Interviewer: The target is a DUF1878 domain-containing protein from Bacillus: MSIEKELELLKYQVYLLKKMVVNEEHPFFMYALDHNLDEKQVKMICKVLNVFSHRLTDDTDQNSNEYHQHVSEEDKQLYENFSILPEDLIKDEKPSIKEFELLKEKIFSDSINSKYLLLSLKRQHIQPKVCEFLLEELEASLD

The starting design is an 85-residue minibinder: SQERLYRKYGKRGYRRLNRHMNYLFEILLRKVTKLADKVVEAKDKESAIEILKTIKNMALSVDFSKEQKDRISRVFDEYIEKLES

The two are predicted to dock like this:
């Protein structure tokens, strides 16, 4: 990684640290620091969980996340950066742990463990119901 | 400050928060020294000093204690002093 890219990563990590010095309630930010997750990766995984939250609900008339994705230039660039097609993510199907793991491989390096990633997100209250659903599927597939 | 944190959290809560801040400080120090080593090795003297000052200022922007900020300053001043010698 170039010095310039490492400086951008450090700038983001300083931003995370500024939030964390207040209390201990940032286990996902700690995970991001420990694994050198950059801002785009963090934004993308949160977007995936937000979309999964809508796909898990029975209230199918609420499409505010889809609307935001269709009009936001930042979201379009984020999808392109990770080679994710919005139509493959935004659909009526119930999400699954298999789908989550395929997306995770597109967003992160191959060293990121799904269980610990999802636990850190859940503990920081980032879409905790989605995280719990995926964790339950993960545990069922291991047994 | 430290007095305000003691009043807000009590003695036990203050100790826990202080341990948390020390842990985060050590993480930051490790990350910035790793990058500083790369900068010194990869860049010419004048570029390295400019980048080291940028990293120093970023690290000092986190609201750590005076003692922790002084330690950051000493570490980076040592890097810069070695390049200038």
């Amino acid at each position: 990684m170039s010095i310039e890219k490492e400086l951008e990563l450090l700038k983001y990590q300083v931003y995370l640290l500024k939030k964390m010095v207040v209390n201990e309630e940032h286990p996902f930010f700690m995970y991001a620091l420990d694994h050198n997750l950059d801002e785009k990766q963090v934004k993308m995984i949160c977007k995936v969980l937000n979309v999964f939250s809508h796909r898990l609900t029975d209230d199918t008339d609420q499409n505010s996340n889809e609307y935001h994705q269709h009009v936001s230039e930042e979201d379009k660039q984020l999808y392109e950066n990770f080679s994710i097609l919005p139509e493959d993510l935004i659909k009526d199907e119930k999400p699954s742990i298999k789908e989550f793991e395929l997306l995770k491989e597109k967003i992160f390096s191959d060293s990121i463990n799904s269980k610990y990633l999802l636990l850190s997100l859940k503990r920081q209250h980032i879409q905790p119901k989605v995280c719990e659903f995926l964790l339950e599927e993960l545990e069922a597939s291991l047994d | 400050s430290q007095e305000r944190l003691y009043r807000k959290y009590g003695k036990r809560g203050y100790r826990r928060l202080n341990r948390h801040m020390n842990y985060l400080f050590e993480i930051l120090l490790r990350k910035v020294t790793k990058l500083a080593d790369k900068v010194v090795e990869a860049k010419d003297k004048e570029s390295a000093i400019e980048i080291l000052k940028t990293i120093k200022n970023m690290a000092l922007s986190v609201d750590f204690s005076k003692e922790q900020k002084d330690r950051i300053s000493r570490v980076f001043d040592e890097y810069i002093e070695k390049l200038e010698s």

Where do they meet?

Designer: Mainly along the target helix bearing Ile3, Leu7, Leu10, Leu17 and Val21, a hydrophobic stripe covered by binder helices 2 and 3. The site extends to target Glu24, Met30, Leu33 and Asn36. All structures and binding effects here are computed predictions, not laboratory measurements.

Interviewer: What does Val39→Asp + Val62→Leu do to the binder?

Designer: Val39 in helix 2 touches target Ile3, and loop residue Val62 touches target Leu17. The pair is predicted to be neutral, so the start remains our baseline. Asp39 has no stable contact, and Leu62 shifts to target Lys18. Binder Val40 and Asp44 pick up target Ile3, perhaps compensating.

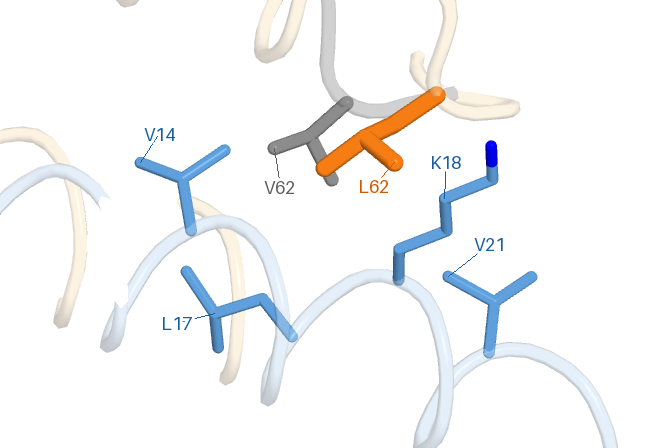
Val62→Leu, with the old side chain gray, the new one orange, and target Val14, Leu17, Lys18 and Val21 blue. Here and below, any dashes link polar atoms that lie close in one sampled model; the discussion ignores those that don't recur across predictions.

Interviewer: And Tyr23→Lys?

Designer: Tyr23 in helix 2 rests against target Met30. Predicted affinity rises, making this candidate the baseline. Lysine touches the same methionine, so the contacts don't explain the gain.

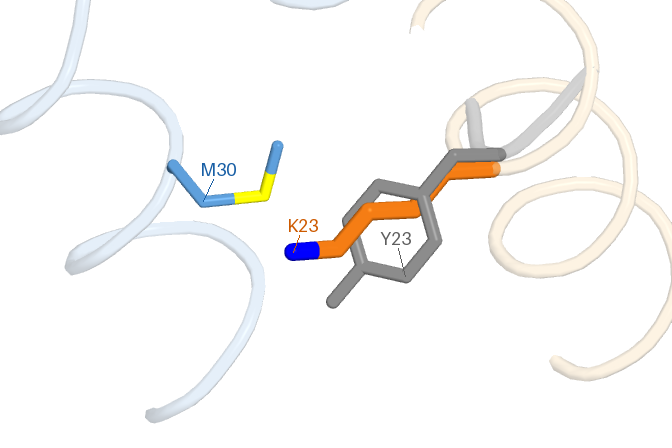
Tyr23→Lys beside target Met30.

Interviewer: What about Met21→Trp?

Designer: Met21 in helix 2 contacts target Val21. The mutation is predicted to be deleterious. Tryptophan reaches target Met20 and Val22, but binder Arg16 loses its salt bridge to target Glu24, and binder His20 its hydrogen bond to the target backbone. The bulky ring may displace this end of the helix.

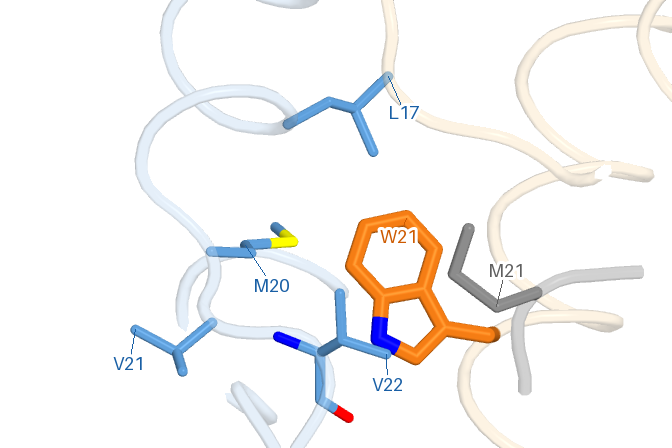
Met21→Trp with target Met20, Val21 and Val22.

Interviewer: Leu24→Ile + Arg30→Glu?

Designer: Both are in helix 2, where Leu24 nestles among target Leu17, Met20, Val21 and Met30, and Arg30 has no steady partner. Predicted affinity falls. Ile24 misses target Met30, and Glu30 stays unengaged. Branching nearer the backbone may fit poorly, though the charge reversal could also matter.

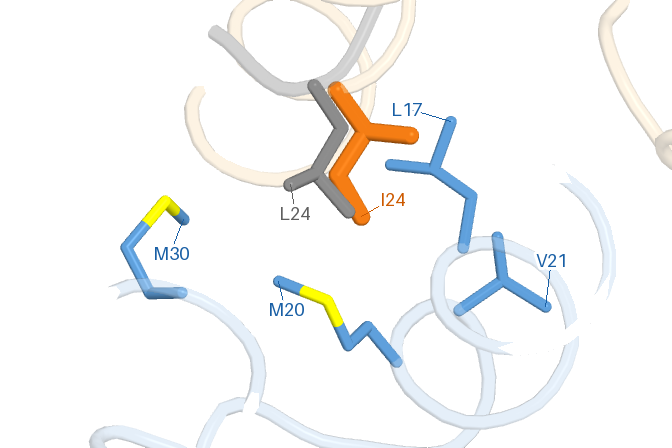
Leu24→Ile among target Leu17, Met20, Val21 and Met30.

Interviewer: How does Ser61→Thr + Asp77→Asn fare?

Designer: Ser61 in helix 3 hydrogen-bonds to target Lys18, while Asp77 in helix 4 makes no lasting contact. This candidate is more likely to bind, by the model, and becomes the baseline. Thr61 keeps the bond, Asn77 adds no contact, and binder Lys23 eases off target Met30, leaving the gain unexplained.

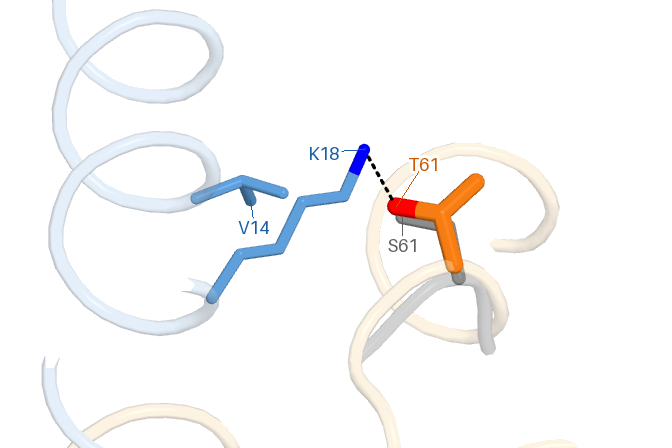
Ser61→Thr near target Val14 and Lys18.

Interviewer: Met58→Ile?

Designer: Met58 in helix 3 lies against target Leu10 and Lys11. Predicted affinity falls. Isoleucine trades target Leu10 for Val14, while binder Ile51 and Ile55 lose target Leu7 and Leu10, respectively. Methionine's flexible reach probably seats this helix better.

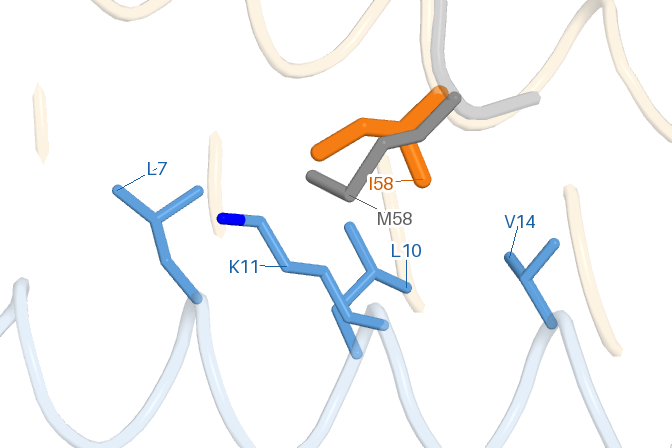
Met58→Ile with target Leu7, Leu10, Lys11 and Val14.

Interviewer: What happens with Leu17→Phe + Met21→Lys + Lys38→Gln + Ile55→Met?

Designer: In binder helix 2, Leu17 grazes target Val22 and Asn23, Met21 touches target Val21, and Lys38 forms a salt bridge with target Glu6. Ile55 in helix 3 covers target Leu7 and Leu10. The set is predicted to be beneficial and joins the baseline. Phe17 settles onto target Val22, Met55 keeps both leucines, and Lys21 and Gln38 largely disengage. Binder Leu24, Leu35 and Phe64 gain target Met30, Leu10 and Val21, respectively. Broader hydrophobic packing may outweigh the lost bridge, but no single mutation can be credited.

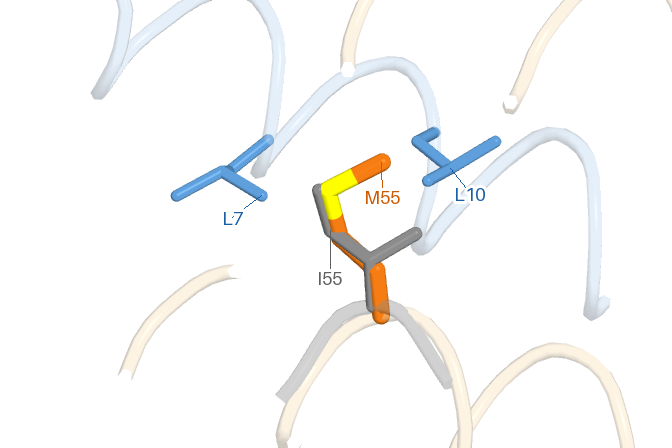
Ile55→Met beside target Leu7 and Leu10.

Interviewer: Leu28→Phe?

Designer: Leu28 in helix 2 meets target Leu17. By the model, this candidate is less likely to bind. The ring additionally reaches target Leu10 and Val14, but may crowd the space between the helices. More contact need not mean a better fit.

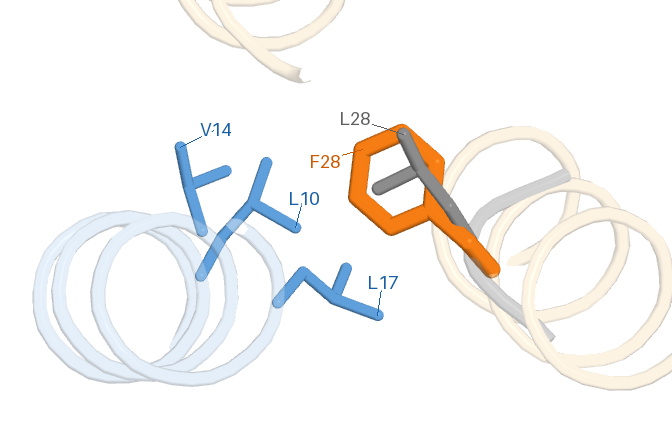
Leu28→Phe facing target Leu10, Val14 and Leu17.

Interviewer: And Arg16→Leu + Ile27→Glu + Lys56→Leu + Thr61→Ala?

Designer: In helix 2, Arg16 pairs with target Glu24 and Ile27 touches target Met30. In helix 3, Thr61 leans on target Lys18 and Lys56 has no regular partner. Predicted affinity falls sharply. Leu16 and Ala61 scarcely reach the target, and Glu27 lands near target Asp34. Losing a salt bridge while bringing negative charges together is a plausible cause.

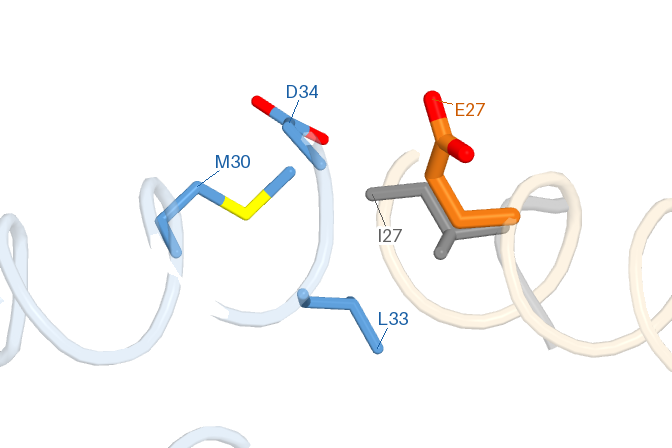
Ile27→Glu with target Met30, Leu33 and Asp34.

Interviewer: Gln38→Asn?

Designer: Gln38 only brushes target Ile3 and Glu6. Predicted affinity holds steady, and the baseline stays. Asparagine hydrogen-bonds to target Glu6, which may merely replace bonds to water.

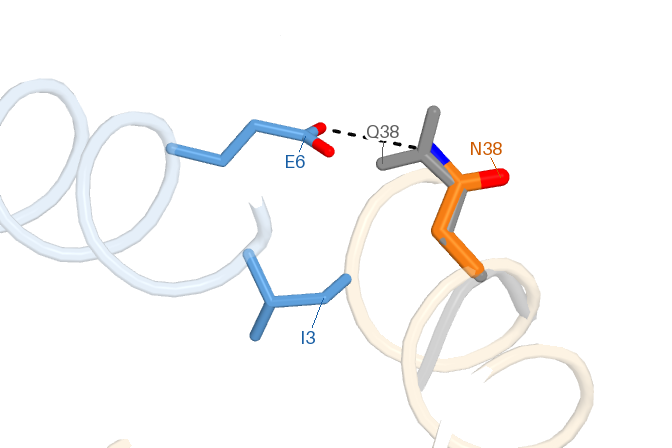
Gln38→Asn near target Ile3 and Glu6.

Interviewer: What about Arg16→Ser + Phe17→Tyr + Leu35→Ala + Asp63→Tyr?

Designer: Arg16 and Phe17 engage target Glu24 and Val22, respectively. Leu35 in helix 2 spans target Glu6, Leu7 and Leu10, and loop residue Asp63 skims target Val21. The combination is predicted to be deleterious. Ser16 replaces the salt bridge with a hydrogen bond, while the other new side chains make only glancing contact. Lost charge pairing and lost packing could both contribute.

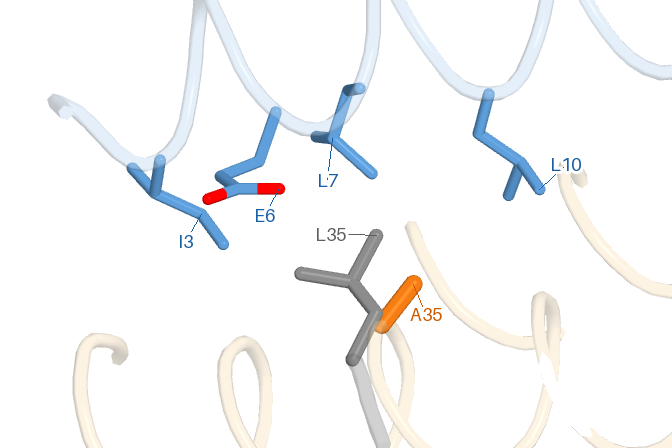
Leu35→Ala with target Glu6, Leu7 and Leu10.

Interviewer: His20→Gln + Ile51→Gly + Met55→His + Thr61→Lys?

Designer: His20 in helix 2 hydrogen-bonds to the backbone of target Met20 and Asn23. In helix 3, Ile51 touches target Leu7, Met55 target Leu7 and Leu10, and Thr61 target Lys18. The model makes this candidate far less likely to bind. His55 keeps both leucines and bonds to the backbone of target Leu7, but the other mutated positions mostly let go, and binder Arg16 loses its bridge. Glycine may also destabilize the helix.

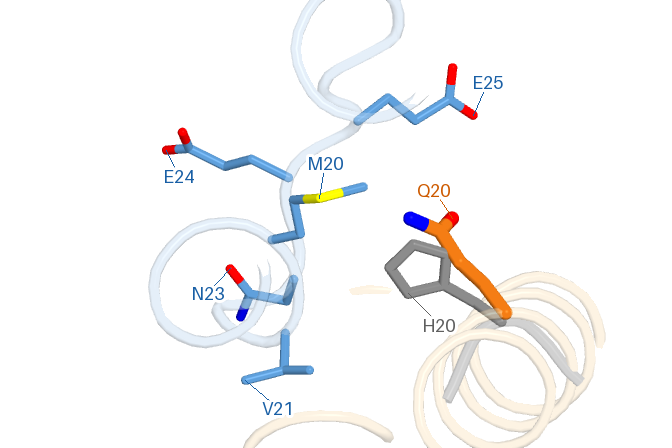
His20→Gln near target Met20, Asn23, Glu24 and Glu25.

Interviewer: How about Gly13→Glu + Ser65→Thr?

Designer: Neither Gly13 in helix 2 nor Ser65 in a loop consistently touches the target. The pair is predicted to be neutral and is not kept. Their replacements also stay clear, which probably explains it.

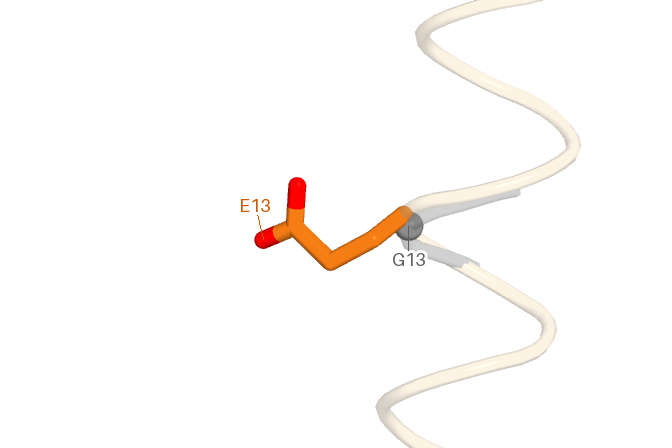
Gly13→Glu, with no target residue close enough to be drawn.

Interviewer: Leu35→His + Lys43→His?

Designer: Leu35 covers target Glu6, Leu7 and Leu10, while loop residue Lys43 touches target Ile3 and pairs with target Glu4. Predicted affinity falls. His35 hydrogen-bonds to target Glu6 and Gln13 but leaves target Leu7, and His43 lacks the salt bridge. The new polar bonds apparently fail to repay those losses.

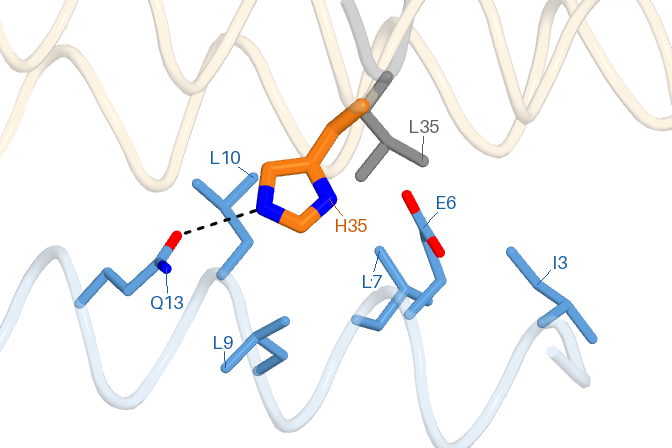
Leu35→His among target Glu6, Leu7, Leu9, Leu10 and Gln13.

Interviewer: And Leu35→Phe?

Designer: Leu35 starts from the same contacts. Predicted affinity is about unchanged, so leucine stays. Phenylalanine retains target Glu6, Leu7 and Leu10 while nearby packing rearranges, suggesting room for a larger hydrophobic group without any advantage.

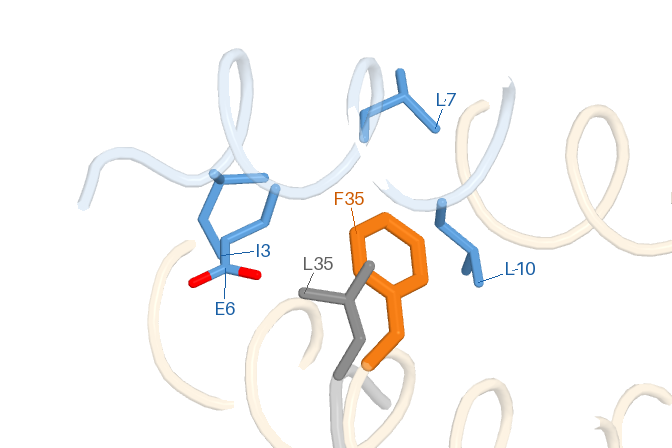
Leu35→Phe beside target Glu6, Leu7 and Leu10.

Interviewer: What does Arg16→Gln + Lys31→Arg do?

Designer: Arg16 bridges to target Glu24. Lys31 in helix 2 lies against target Gln13 and Leu33, hydrogen-bonding to the latter's backbone and to target Asn36. The pair is predicted to be strongly deleterious. Gln16 still touches target Glu24 without a salt bridge, and Arg31 swings away to bond with target Glu6 and Gln13. Either lost anchor could be responsible.

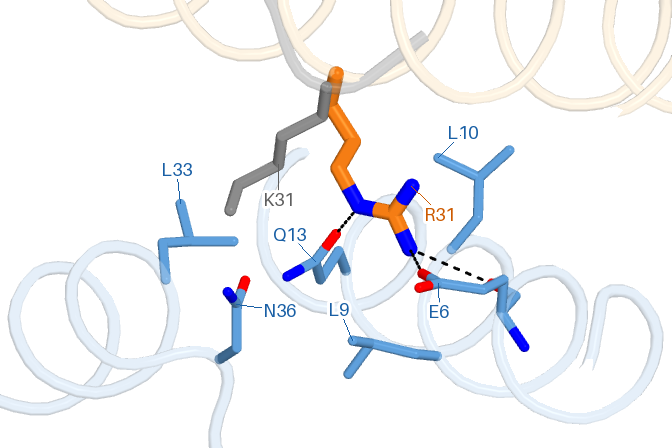
Lys31→Arg with target Glu6, Gln13, Leu33 and Asn36.

Interviewer: His20→Lys + Leu24→Tyr + Lys31→Tyr + Val39→Arg?

Designer: His20 bonds to the target backbone, Leu24 sits in the hydrophobic patch around target Met20, Lys31 holds target Leu33 and Asn36, and Val39 meets target Ile3. Predicted affinity falls steeply. The model cannot place this binder reliably, so its contacts are unknown. Disturbing several central positions together is the likely cause.

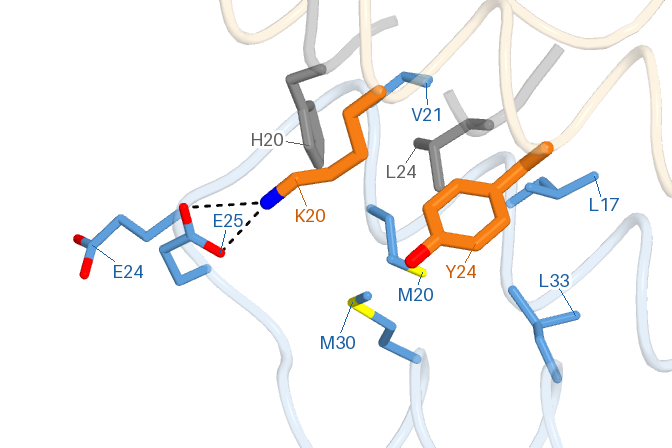
Leu24→Tyr + His20→Lys with target Leu17, Met20, Val21, Glu24 and Met30.

Interviewer: Gly10→Asp + Lys23→Tyr + Ile27→Val + Ile51→Leu?

Designer: Loop residue Gly10 has no steady partner, Lys23 grazes target Met30, Ile27 presses against it, and Ile51 contacts target Leu7. Binding becomes less likely, by the model. Asp10 stays unengaged, Tyr23 regains target Met30, Val27 moves to target Leu33, and Leu51 hardly reaches the target. Looser packing may contribute, as may undoing the earlier mutation at position 23.

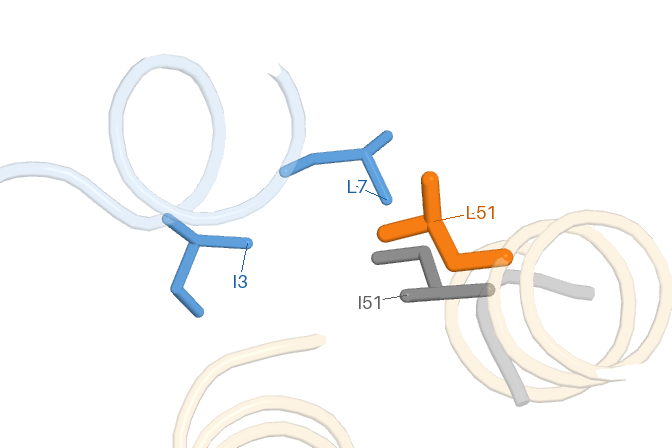
Ile51→Leu near target Ile3 and Leu7.

Interviewer: What about Arg16→Thr + Leu35→Met + Met58→Ile + Asp63→Asn?

Designer: Arg16 pairs with target Glu24, Leu35 and Met58 share target Leu10, and Asp63 brushes target Val21. There is a large fall in predicted affinity. Met35 and Asn63 preserve their positions' contacts, but Thr16 loses the bridge, Ile58 again shifts to target Val14, and helix 3 releases target Leu7. The missing bridge plausibly compounds the harm seen with Met58→Ile alone.

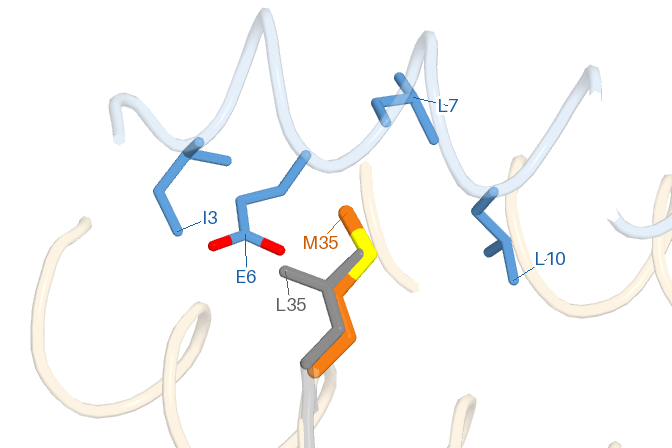
Leu35→Met with target Glu6, Leu7 and Leu10.

Interviewer: Which design comes out best?

Designer: The one carrying Leu17→Phe + Met21→Lys + Tyr23→Lys + Lys38→Gln + Ile55→Met + Ser61→Thr + Asp77→Asn. Its predicted affinity is far above the start's, and its interface is modelled with confidence.

Its sequence is: SQERLYRKYGKRGYRRFNRHKNKLFEILLRKVTKLADQVVEAKDKESAIEILKTMKNMALTVDFSKEQKDRISRVFNEYIEKLES

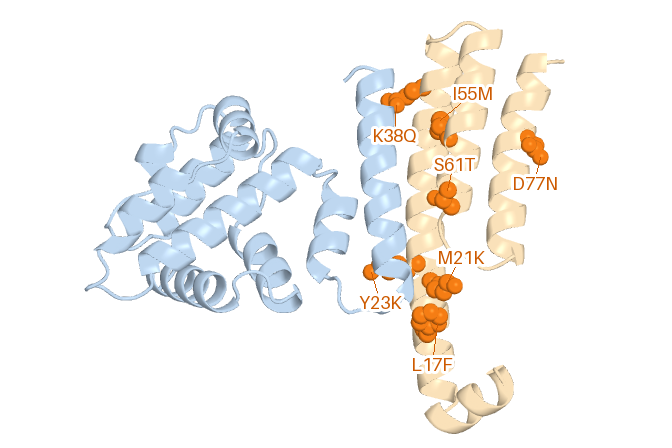
The whole final complex, with the target pale blue, the binder pale orange, and side chains that differ from the start as orange spheres.

Interviewer: So what does this target want from a binder?

Designer: The predictions favor closely fitted hydrophobic side chains along the target's stripe: binder Leu24, Leu28, Val32, Leu35, Ile51, Met55 and Met58, flanked by Phe17, Ile27, Val62 and Phe64. Shape matters, since binder position 35 accepts phenylalanine, whereas 28 prefers leucine and 58 prefers methionine to isoleucine.

Around that core, they favor polar anchors: binder Arg16 for target Glu24, His20 for the target backbone, and Lys31 for target Leu33 and Asn36. Those anchors are only mutated in combinations, so their individual importance is inferred. Binder position 23 does better with lysine than tyrosine.

The predictions argue against tryptophan at binder position 21 and, less directly, against an acid at 27 near target Asp34 or a small or polar residue at 35. They also give no reason to trade an existing anchor for extra contact elsewhere.